An arginine on one of the target's helices anchors two salt bridges in a site otherwise rich in nonpolar side chains. The target is a Pseudomonas oxidoreductase of the short chain dehydrogenase/reductase family, and the binder is a 79-residue minibinder. All structures and binding changes here are computer predictions, with no laboratory measurement behind them.

Target sequence: MGTCGPFLAQDWSAEQDLIDLNILALTRLCHTVGNLMAIQGGGQILNIASVAAFQPGPWMSTYYASKAYVLHFSEGLREEVKKAGVKVSVLCPGPTKSAFFRTAQLQVNVDNLMSAEEVALYTVRALEKNRAVIVPGFSNRLWTLSPRLVSRWLARQISGYINKKYCPR

Starting binder: HGVAFLFADADGRPPRPIAAAFDLSTPEAREGMRRFALEAARLLSGSERPALVEADVDEVERAARRVSNATELIDYLRS

Computed backbone of the complex, before any changes:
């Protein structure tokens, strides 16, 4: 379902589906469910982003941008609704053994990846502590910090290199 | 095509929805998200059979017009 390769060569319906799912549907859901939780003074929302949220991703530009939307939107909403008793967290997984958490059609080595159940356990512990941004896996946490330590130019060269090497197209 | 997984604790506590699915257009992606949501619900509730609901965004919005709070939303979608 995801897009990988030159944006200008992508099928538009695939780009539209990414936007409709990761941006529009997520925002609609948060608005609807968030209002109902605020009315009863409680609730907890978990949105699903990605480690891709932390830097631009040449050859997967829409996907990376959509996950950055999820990250920033979730953190902003969290601050707005906390006085209403609503907790908002955002999960930023890296590659996993589960097809759901794998980024769109990337060919990656899965031998050392967390299972869906391992991700769930880590996530629940973080939700119980009301953490805002949840990044399962030590190497993933290190990876999400690295764009803050380099120029934005270098960050997009590195992500572009990785994406171009592993895009199946 | 957005899909929400919603659940409540066995004791009727406010729901803790696991929000918004991505790449759920394939059966594999949907199953992976369902496995994650079920395991998270088990851990949060302490129940082997948590009250988990899978609904798309359109269903959630329609149901929201018929209820007064998030707990009722979960109950409505389960019915």
């Amino acid at each position: 379902m995801g897009t990988c390769g030159p944006f200008l060569a992508q099928d538009w319906s695939a780009e539209q589906d990414l936007i409709d799912l990761n941006i529009l549907a997520l925002t609609r859901l948060c608005h609807t469910v968030g209002n109902l939780m605020a009315i009863q003074g409680g609730g907890q929302i978990l949105n699903i982003a990605s480690v891709a949220a932390f830097q631009p991703g040449p050859w997967m530009s829409t996907y990376y941008a959509s996950k950055a939307y999820v990250l920033h939107f979730s953190e902003g909403l969290r601050e707005e609704v906390k006085k209403a008793g609503v907790k908002v967290s955002v999960l930023c997984p890296g590659p996993t053994k589960s097809a759901f958490f794998r980024t769109a059609q990337l060919q990656v080595n899965v031998d050392n990846l967390m299972s869906a159940e391992e991700v769930a356990l880590y996530t629940v512990r973080a939700l119980e502590k009301n953490r805002a941004v949840i990044v399962p896996g030590f190497s993933n946490r290190l990876w999400t910090l690295s764009p803050r330590l380099v120029s934005r130019w270098l960050a997009r060269q590195i992500s572009g290199y990785i994406n171009k090497k592993y895009c199946p197209r | 095509h957005g899909v929400a997984f919603l659940f409540a604790d066995a004791d009727g506590r406010p729901p803790r929805p696991i929000a918004a699915a991505f790449d759920l257009s394939t059966p594999e992606a949907r199953e992976g998200m369902r496995r994650f949501a079920l395991e998270a619900a088990r851990l949060l509730s302490g129940s082997e059979r948590p009250a988990l609901v899978e609904a798309d965004v359109d269903e959630v919005e329609r149901a929201a017009r018929r209820v007064s709070n998030a707990t009722e939303l979960i109950d409505y979608l389960r019915s």

The arginine is the target's R28, paired with binder D58 and E61. Every replacement below is in the binder, and each mutant is compared with the working design, the best one so far.

## Mutant 1

Problem: What do I18M in strand 2, A20E in the following loop, F22I in helix 1 and E61Q in helix 3 do together?

Solution: The mutant is far inferior by the score and has no reliable pose. Binder F22 originally rests against target L21, N22, L26 and I48, while glutamine cannot reproduce E61's salt bridge to target R28. Either change could matter, but neither is tested alone.

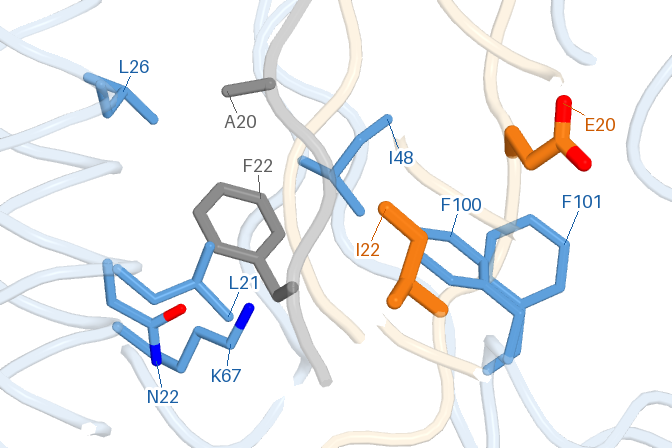
F22I and A20E, overlaid on the earlier pose near target L21, N22, L26 and I48, with old side chains gray, new ones orange and target residues blue. The close-ups each come from a single predicted structure, whose polar contacts are dashed; some don't hold up in repeat predictions, and the text doesn't count them.

## Mutant 2

Problem: How does T71I in helix 4 fare?

Solution: It comes out far behind in the prediction, with its placement uncertain. Binder T71 hydrogen-bonds to target Q40 through both backbone and side chain. Isoleucine lacks the hydroxyl, which suggests that this polar contact matters.

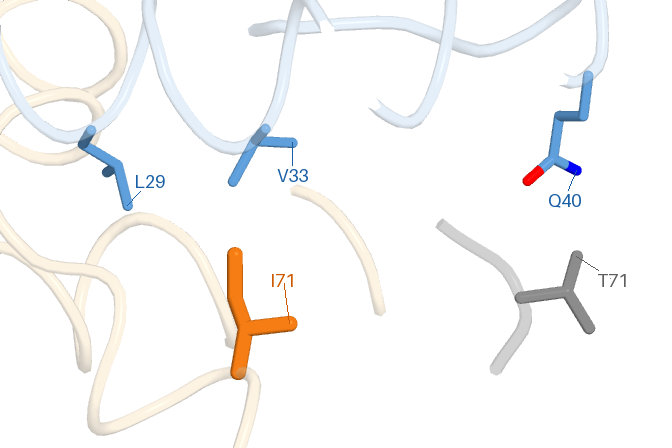
T71I, overlaid on the earlier pose beside target L29, V33 and Q40.

## Mutant 3

Problem: What follows from A21T in helix 1, L44M in helix 2, and V60N and E61D in helix 3?

Solution: The score puts this mutant far behind, and no dependable pose emerges. Originally, binder L44 meets target V124, V60 meets target L29, and E61 pairs with target R28. Polar asparagine may suit the leucine poorly, and aspartate has a shorter reach, but the effects cannot be separated.

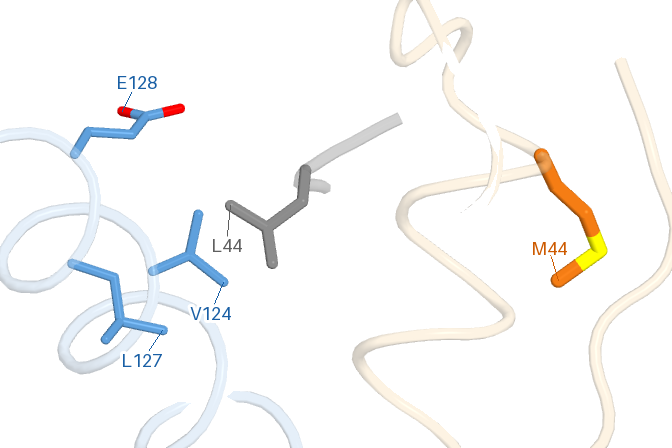
L44M, overlaid on the earlier pose near target V124, L127 and E128.

## Mutant 4

Problem: What is the effect of M33F in helix 2?

Solution: The result is greatly inferior by the score. Binder M33 lies against target F100, whereas the mutant cannot be placed with confidence. A rigid ring may fail to fit where flexible methionine can.

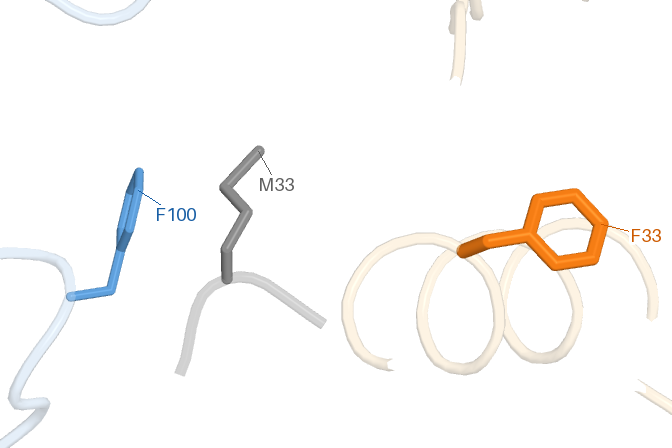
M33F, overlaid on the earlier pose beside target F100.

## Mutant 5

Problem: How do P14Q and R16D in strand 2 combine with D23E in helix 1 and A29V in helix 2?

Solution: They fall far behind in the prediction and leave the pose unresolved. Binder D23 only grazes target L18 and L21, A29 grazes target F100, and the other two have no steady partner. These sparse contacts do not explain the drop.

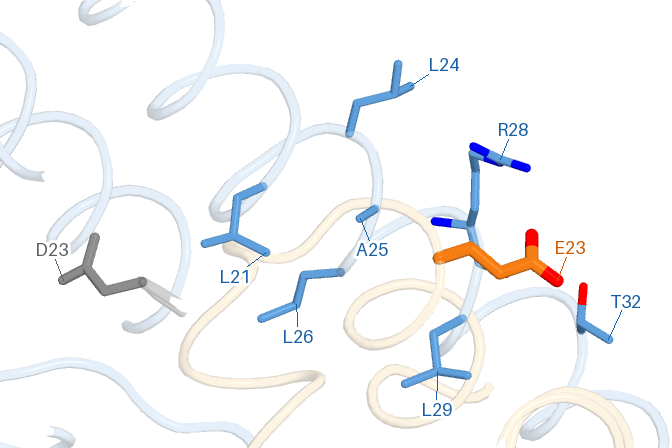
D23E, overlaid on the earlier pose near target L21, A25 and R28.

## Mutant 6

Problem: What happens with A4G in strand 1, R16K and A19S in strand 2, and A21G in helix 1?

Solution: By the score, the mutant is much inferior, again without a trustworthy pose. Binder A4 originally touches target L29, and A19 bonds backbone to backbone with target L46. Two new glycines might loosen the fold, though no single cause is isolated.

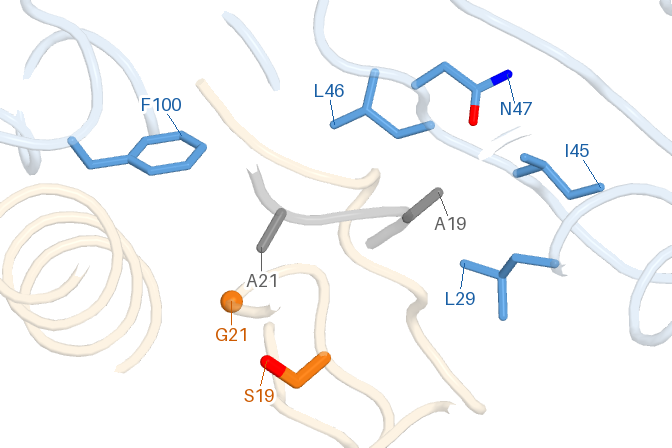
A19S and A21G, overlaid on the earlier pose near target L29, I45, L46 and N47.

## Mutant 7

Problem: Where does L73W in helix 4 leave the design?

Solution: It ends up far behind in the prediction. Tryptophan keeps leucine's contact with target L36, but binder A70 loses its packing against target L36 and M37, and N69 leaves target Q40. The larger ring probably displaces its neighbours.

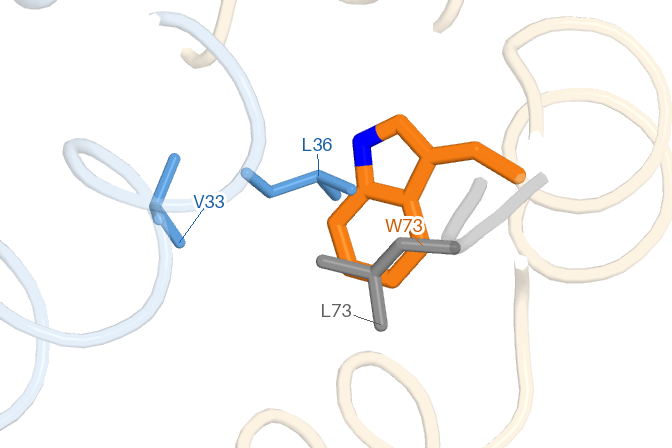
L73W beside target V33 and L36.

## Mutant 8

Problem: What comes of A4G in strand 1, P17I in strand 2, F22A in helix 1 and V57P in helix 3?

Solution: This mutant is superior by the score and becomes the working design, with all four replacements carried forward. Binder P17 only brushes target M37 and Q44, whereas I17 nestles against target V33 and M37 and forms backbone hydrogen bonds with target Q44 and L46. Unlike proline, isoleucine has a backbone NH to donate, so better strand pairing is plausible, though not isolated.

Binder G4 and A22 make fainter contacts than their predecessors, and P57 keeps valine's partners, target A25, R28 and L29.

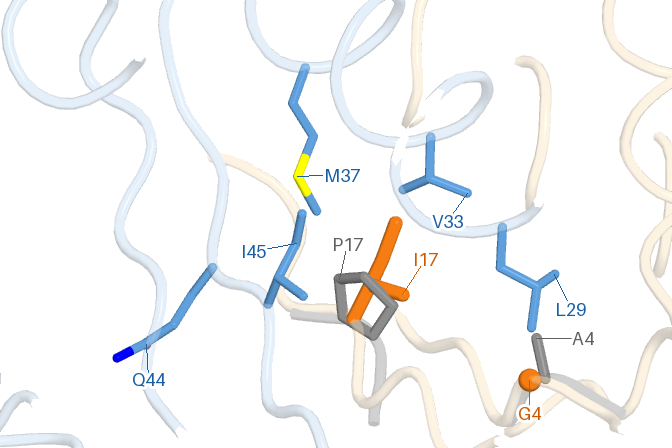
P17I and A4G near target L29, V33, M37, Q44 and I45.

## Mutant 9

Problem: How does S68F, in the loop before helix 4, compare?

Solution: It is far inferior by the score. Serine skims target L36 and I39, while phenylalanine presses against target L36, M37 and Q40. Elsewhere, some contacts form, but binder M33, F36 and P57 lose target I48, L46 and R28, respectively. The added bulk seems to shift the whole binder.

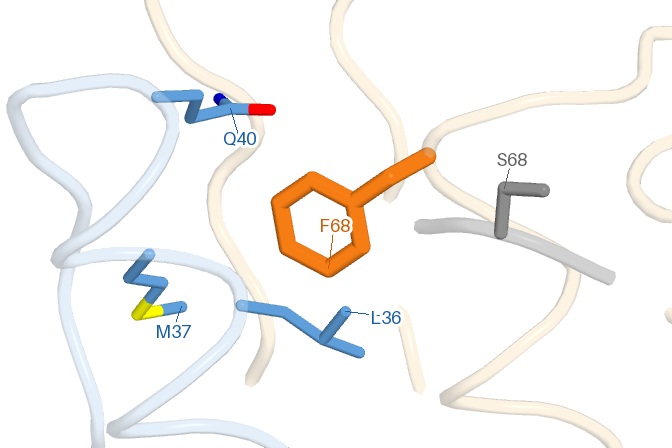
S68F near target L36, M37 and Q40, with the old binder overlaid on the new pose.

## Mutant 10

Problem: What does P15V in strand 2 do?

Solution: It comes out ahead in the prediction and joins the working design. Proline leans on target Q40, whereas valine makes a backbone hydrogen bond with target Q44. Valine favors strands and probably extends the pairing. Binder A19 also gains contact with target L26.

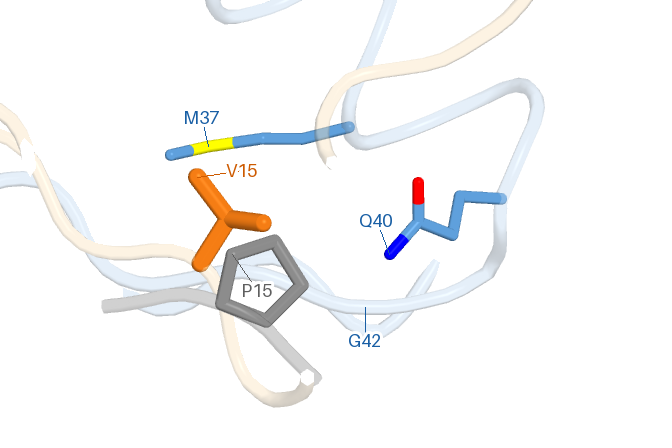
P15V near target M37, Q40 and G42.

## Mutant 11

Problem: How does the binder respond to A55G in strand 3?

Solution: The prediction places it far behind. A faint contact with target L29 disappears, and binder N69 loses target Q40. These small losses hardly explain the drop, although glycine may make the strand less stable.

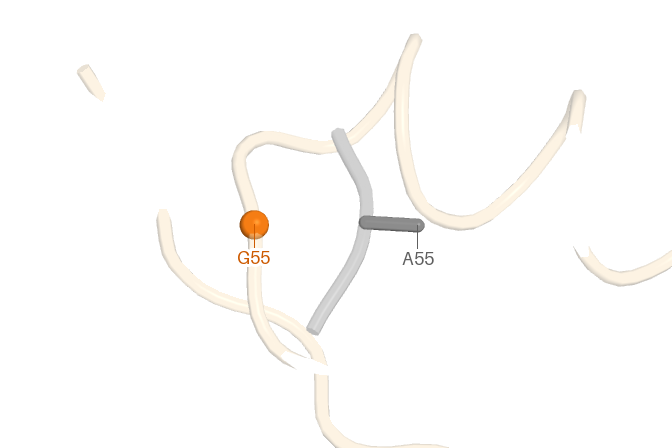
A55G, with no target residue close enough to be drawn.

## Mutant 12

Problem: What is the outcome of A19V in strand 2?

Solution: The mutant is inferior by the score. Valine keeps alanine's contact with target L26 and adds target L29 and I45, but of the backbone bonds to target L46 and I48, only the first survives. Binder I17 and I18 also lose packing, suggesting that the branched side chain disturbs the paired strands.

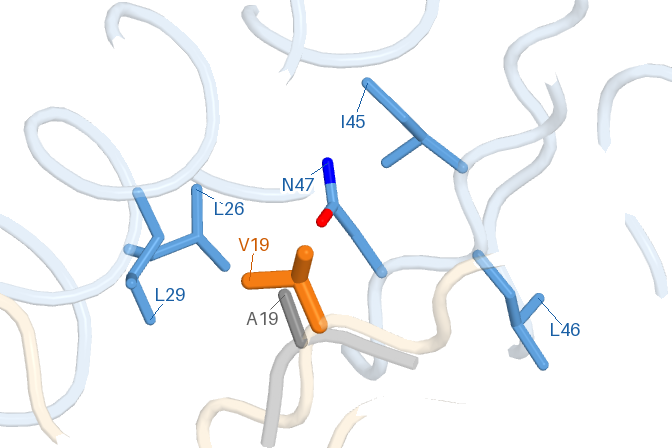
A19V among target L26, L29, I45, L46 and N47.

## Mutant 13

Problem: What changes with V67S, in the loop before helix 4?

Solution: It comes out behind in the prediction. Valine sits against target L36, which serine scarcely reaches, and binder residues 16 to 18 also shed contacts. A small polar group is probably poor cover for that leucine.

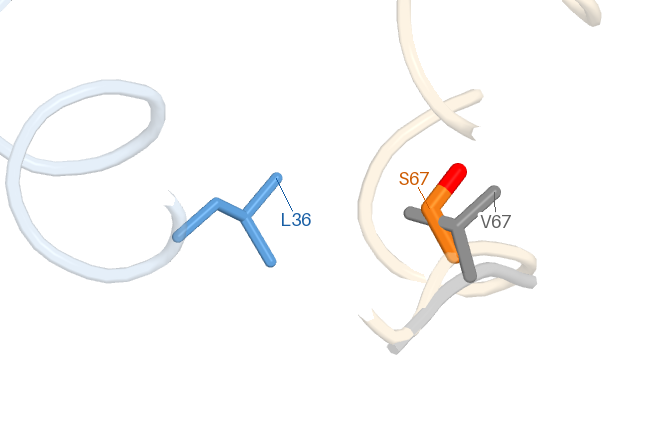
V67S beside target L36.

## Mutant 14

Problem: How do H1R at the N-terminus, R13A in strand 2, A55L in strand 3 and V60M in helix 3 fare?

Solution: Together they are far inferior by the score. Binder R1 gains a salt bridge to target D17, L55 packs against target L29, and M60 retains target L29 and T32. However, binder A19 loses target L26, E61 loses target T32, and position 13 loses its faint touch on target Q40. These mixed changes leave the cause unclear.

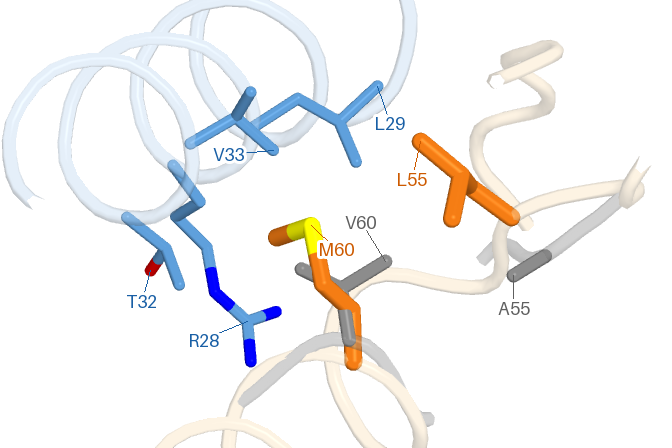
V60M and A55L near target R28, L29, T32 and V33.

## Mutant 15

Problem: What results from E39Y in helix 2, A55E in strand 3, N69Y in a loop and L73K in helix 4?

Solution: The mutant lands far behind in the prediction. Binder Y39 keeps target A120 but loses target E117, as does the salt bridge from binder R35. Binder Y69 and K73 give up target Q40 and L36, and E55 only brushes target A25. Several patches suffer at once, so the blame cannot be assigned.

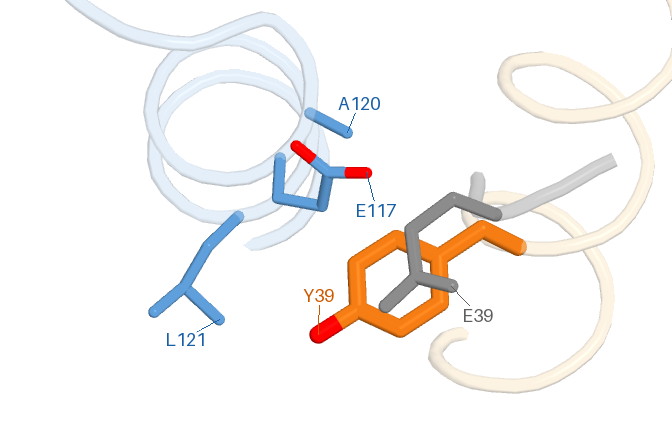
E39Y near target E117, A120 and L121.

## Mutant 16

Problem: What about R13N in strand 2, D23S in helix 1, S68A in a loop and A70K in helix 4?

Solution: The score rates this combination far inferior. None of the four new residues holds a steady contact. Binder D23 previously meets target M1, and A70 fits against target L36 and M37 while bonding to Q40. Lysine may be too long and charged for that spot, though it is not tested alone.

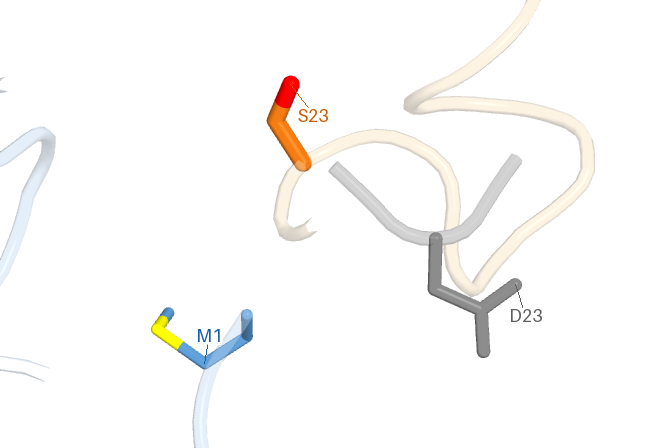
D23S near target M1, with the old binder overlaid on the new pose.

## Mutant 17

Problem: How does R16V in strand 2 compare?

Solution: It is superior by the score and is carried into the working design. Arginine contacts only target Q44. Valine packs against target V33, M37 and I45 and forms backbone bonds with target Q44 and L46. Binder V15 and I17 give up their backbone bonds to target Q44, while P14 gains target M37, Q40 and G42. The strand appears to slide by one residue, setting valine into the nonpolar patch.

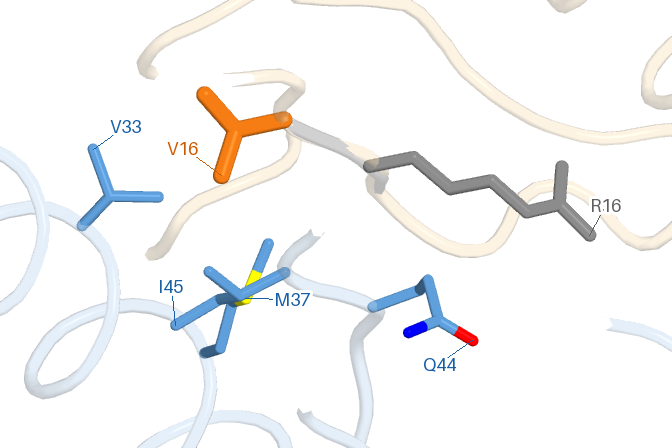
R16V among target V33, M37, Q44 and I45.

## Mutant 18

Problem: What difference does L43A in helix 2 make?

Solution: It is about level in the prediction, and the working design keeps leucine. Alanine loses target L121 but still touches target V124, so the extra reach seems to contribute little.

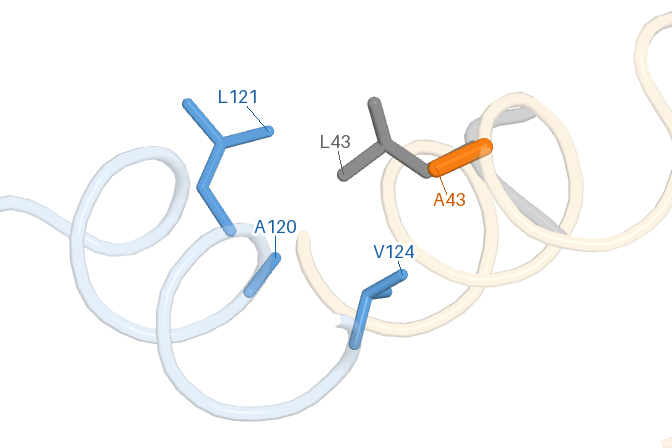
L43A near target A120, L121 and V124.

## What the target wants

The best design is mutant 17, carrying A4G, P15V, R16V, P17I, F22A and V57P. It is far superior to the start by the score, with a confidently predicted interface.

Final binder: HGVGFLFADADGRPVVIIAAAADLSTPEAREGMRRFALEAARLLSGSERPALVEADPDEVERAARRVSNATELIDYLRS

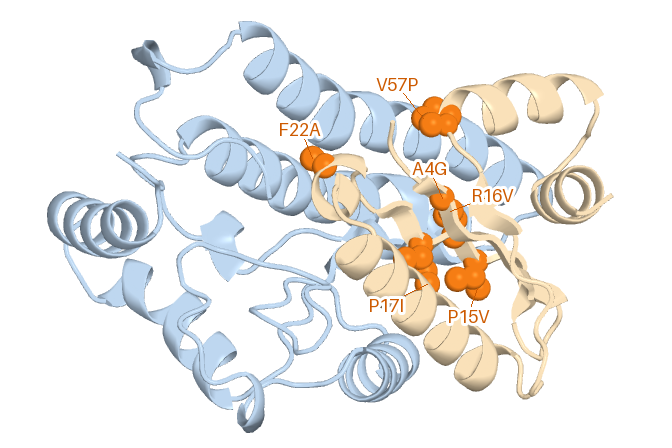
The final complex, with the target pale blue, the binder pale orange and side chains that differ from the start as orange spheres.

The predictions favor a binder strand that pairs with the target's backbone at Q44, L46 and I48. Binder P14, V16 and I18 make those bonds in the final model, and valine or isoleucine at positions 15 to 18 supplies nonpolar packing.

Around target L36 and Q40, the predictions favor modest nonpolar side chains at binder 67 and 73, a small residue at 68 and threonine's hydroxyl at 71, with A70 fitting closely between them. Binder M33 and F36 cover the nonpolar surface around target F100 and L91, while position 43 tolerates alanine. Salt bridges join binder D58 and E61 to target R28, R35 to target E117, and D23 to target K67, though none is tested alone.

The predictions disfavor large rings at binder 33, 68 and 73, valine at 19 in the strand alignment tested, glycine at 55, serine at 67 and isoleucine at 71. Extra local contact tends to be a poor trade when it disturbs strand pairing or neighbouring packing.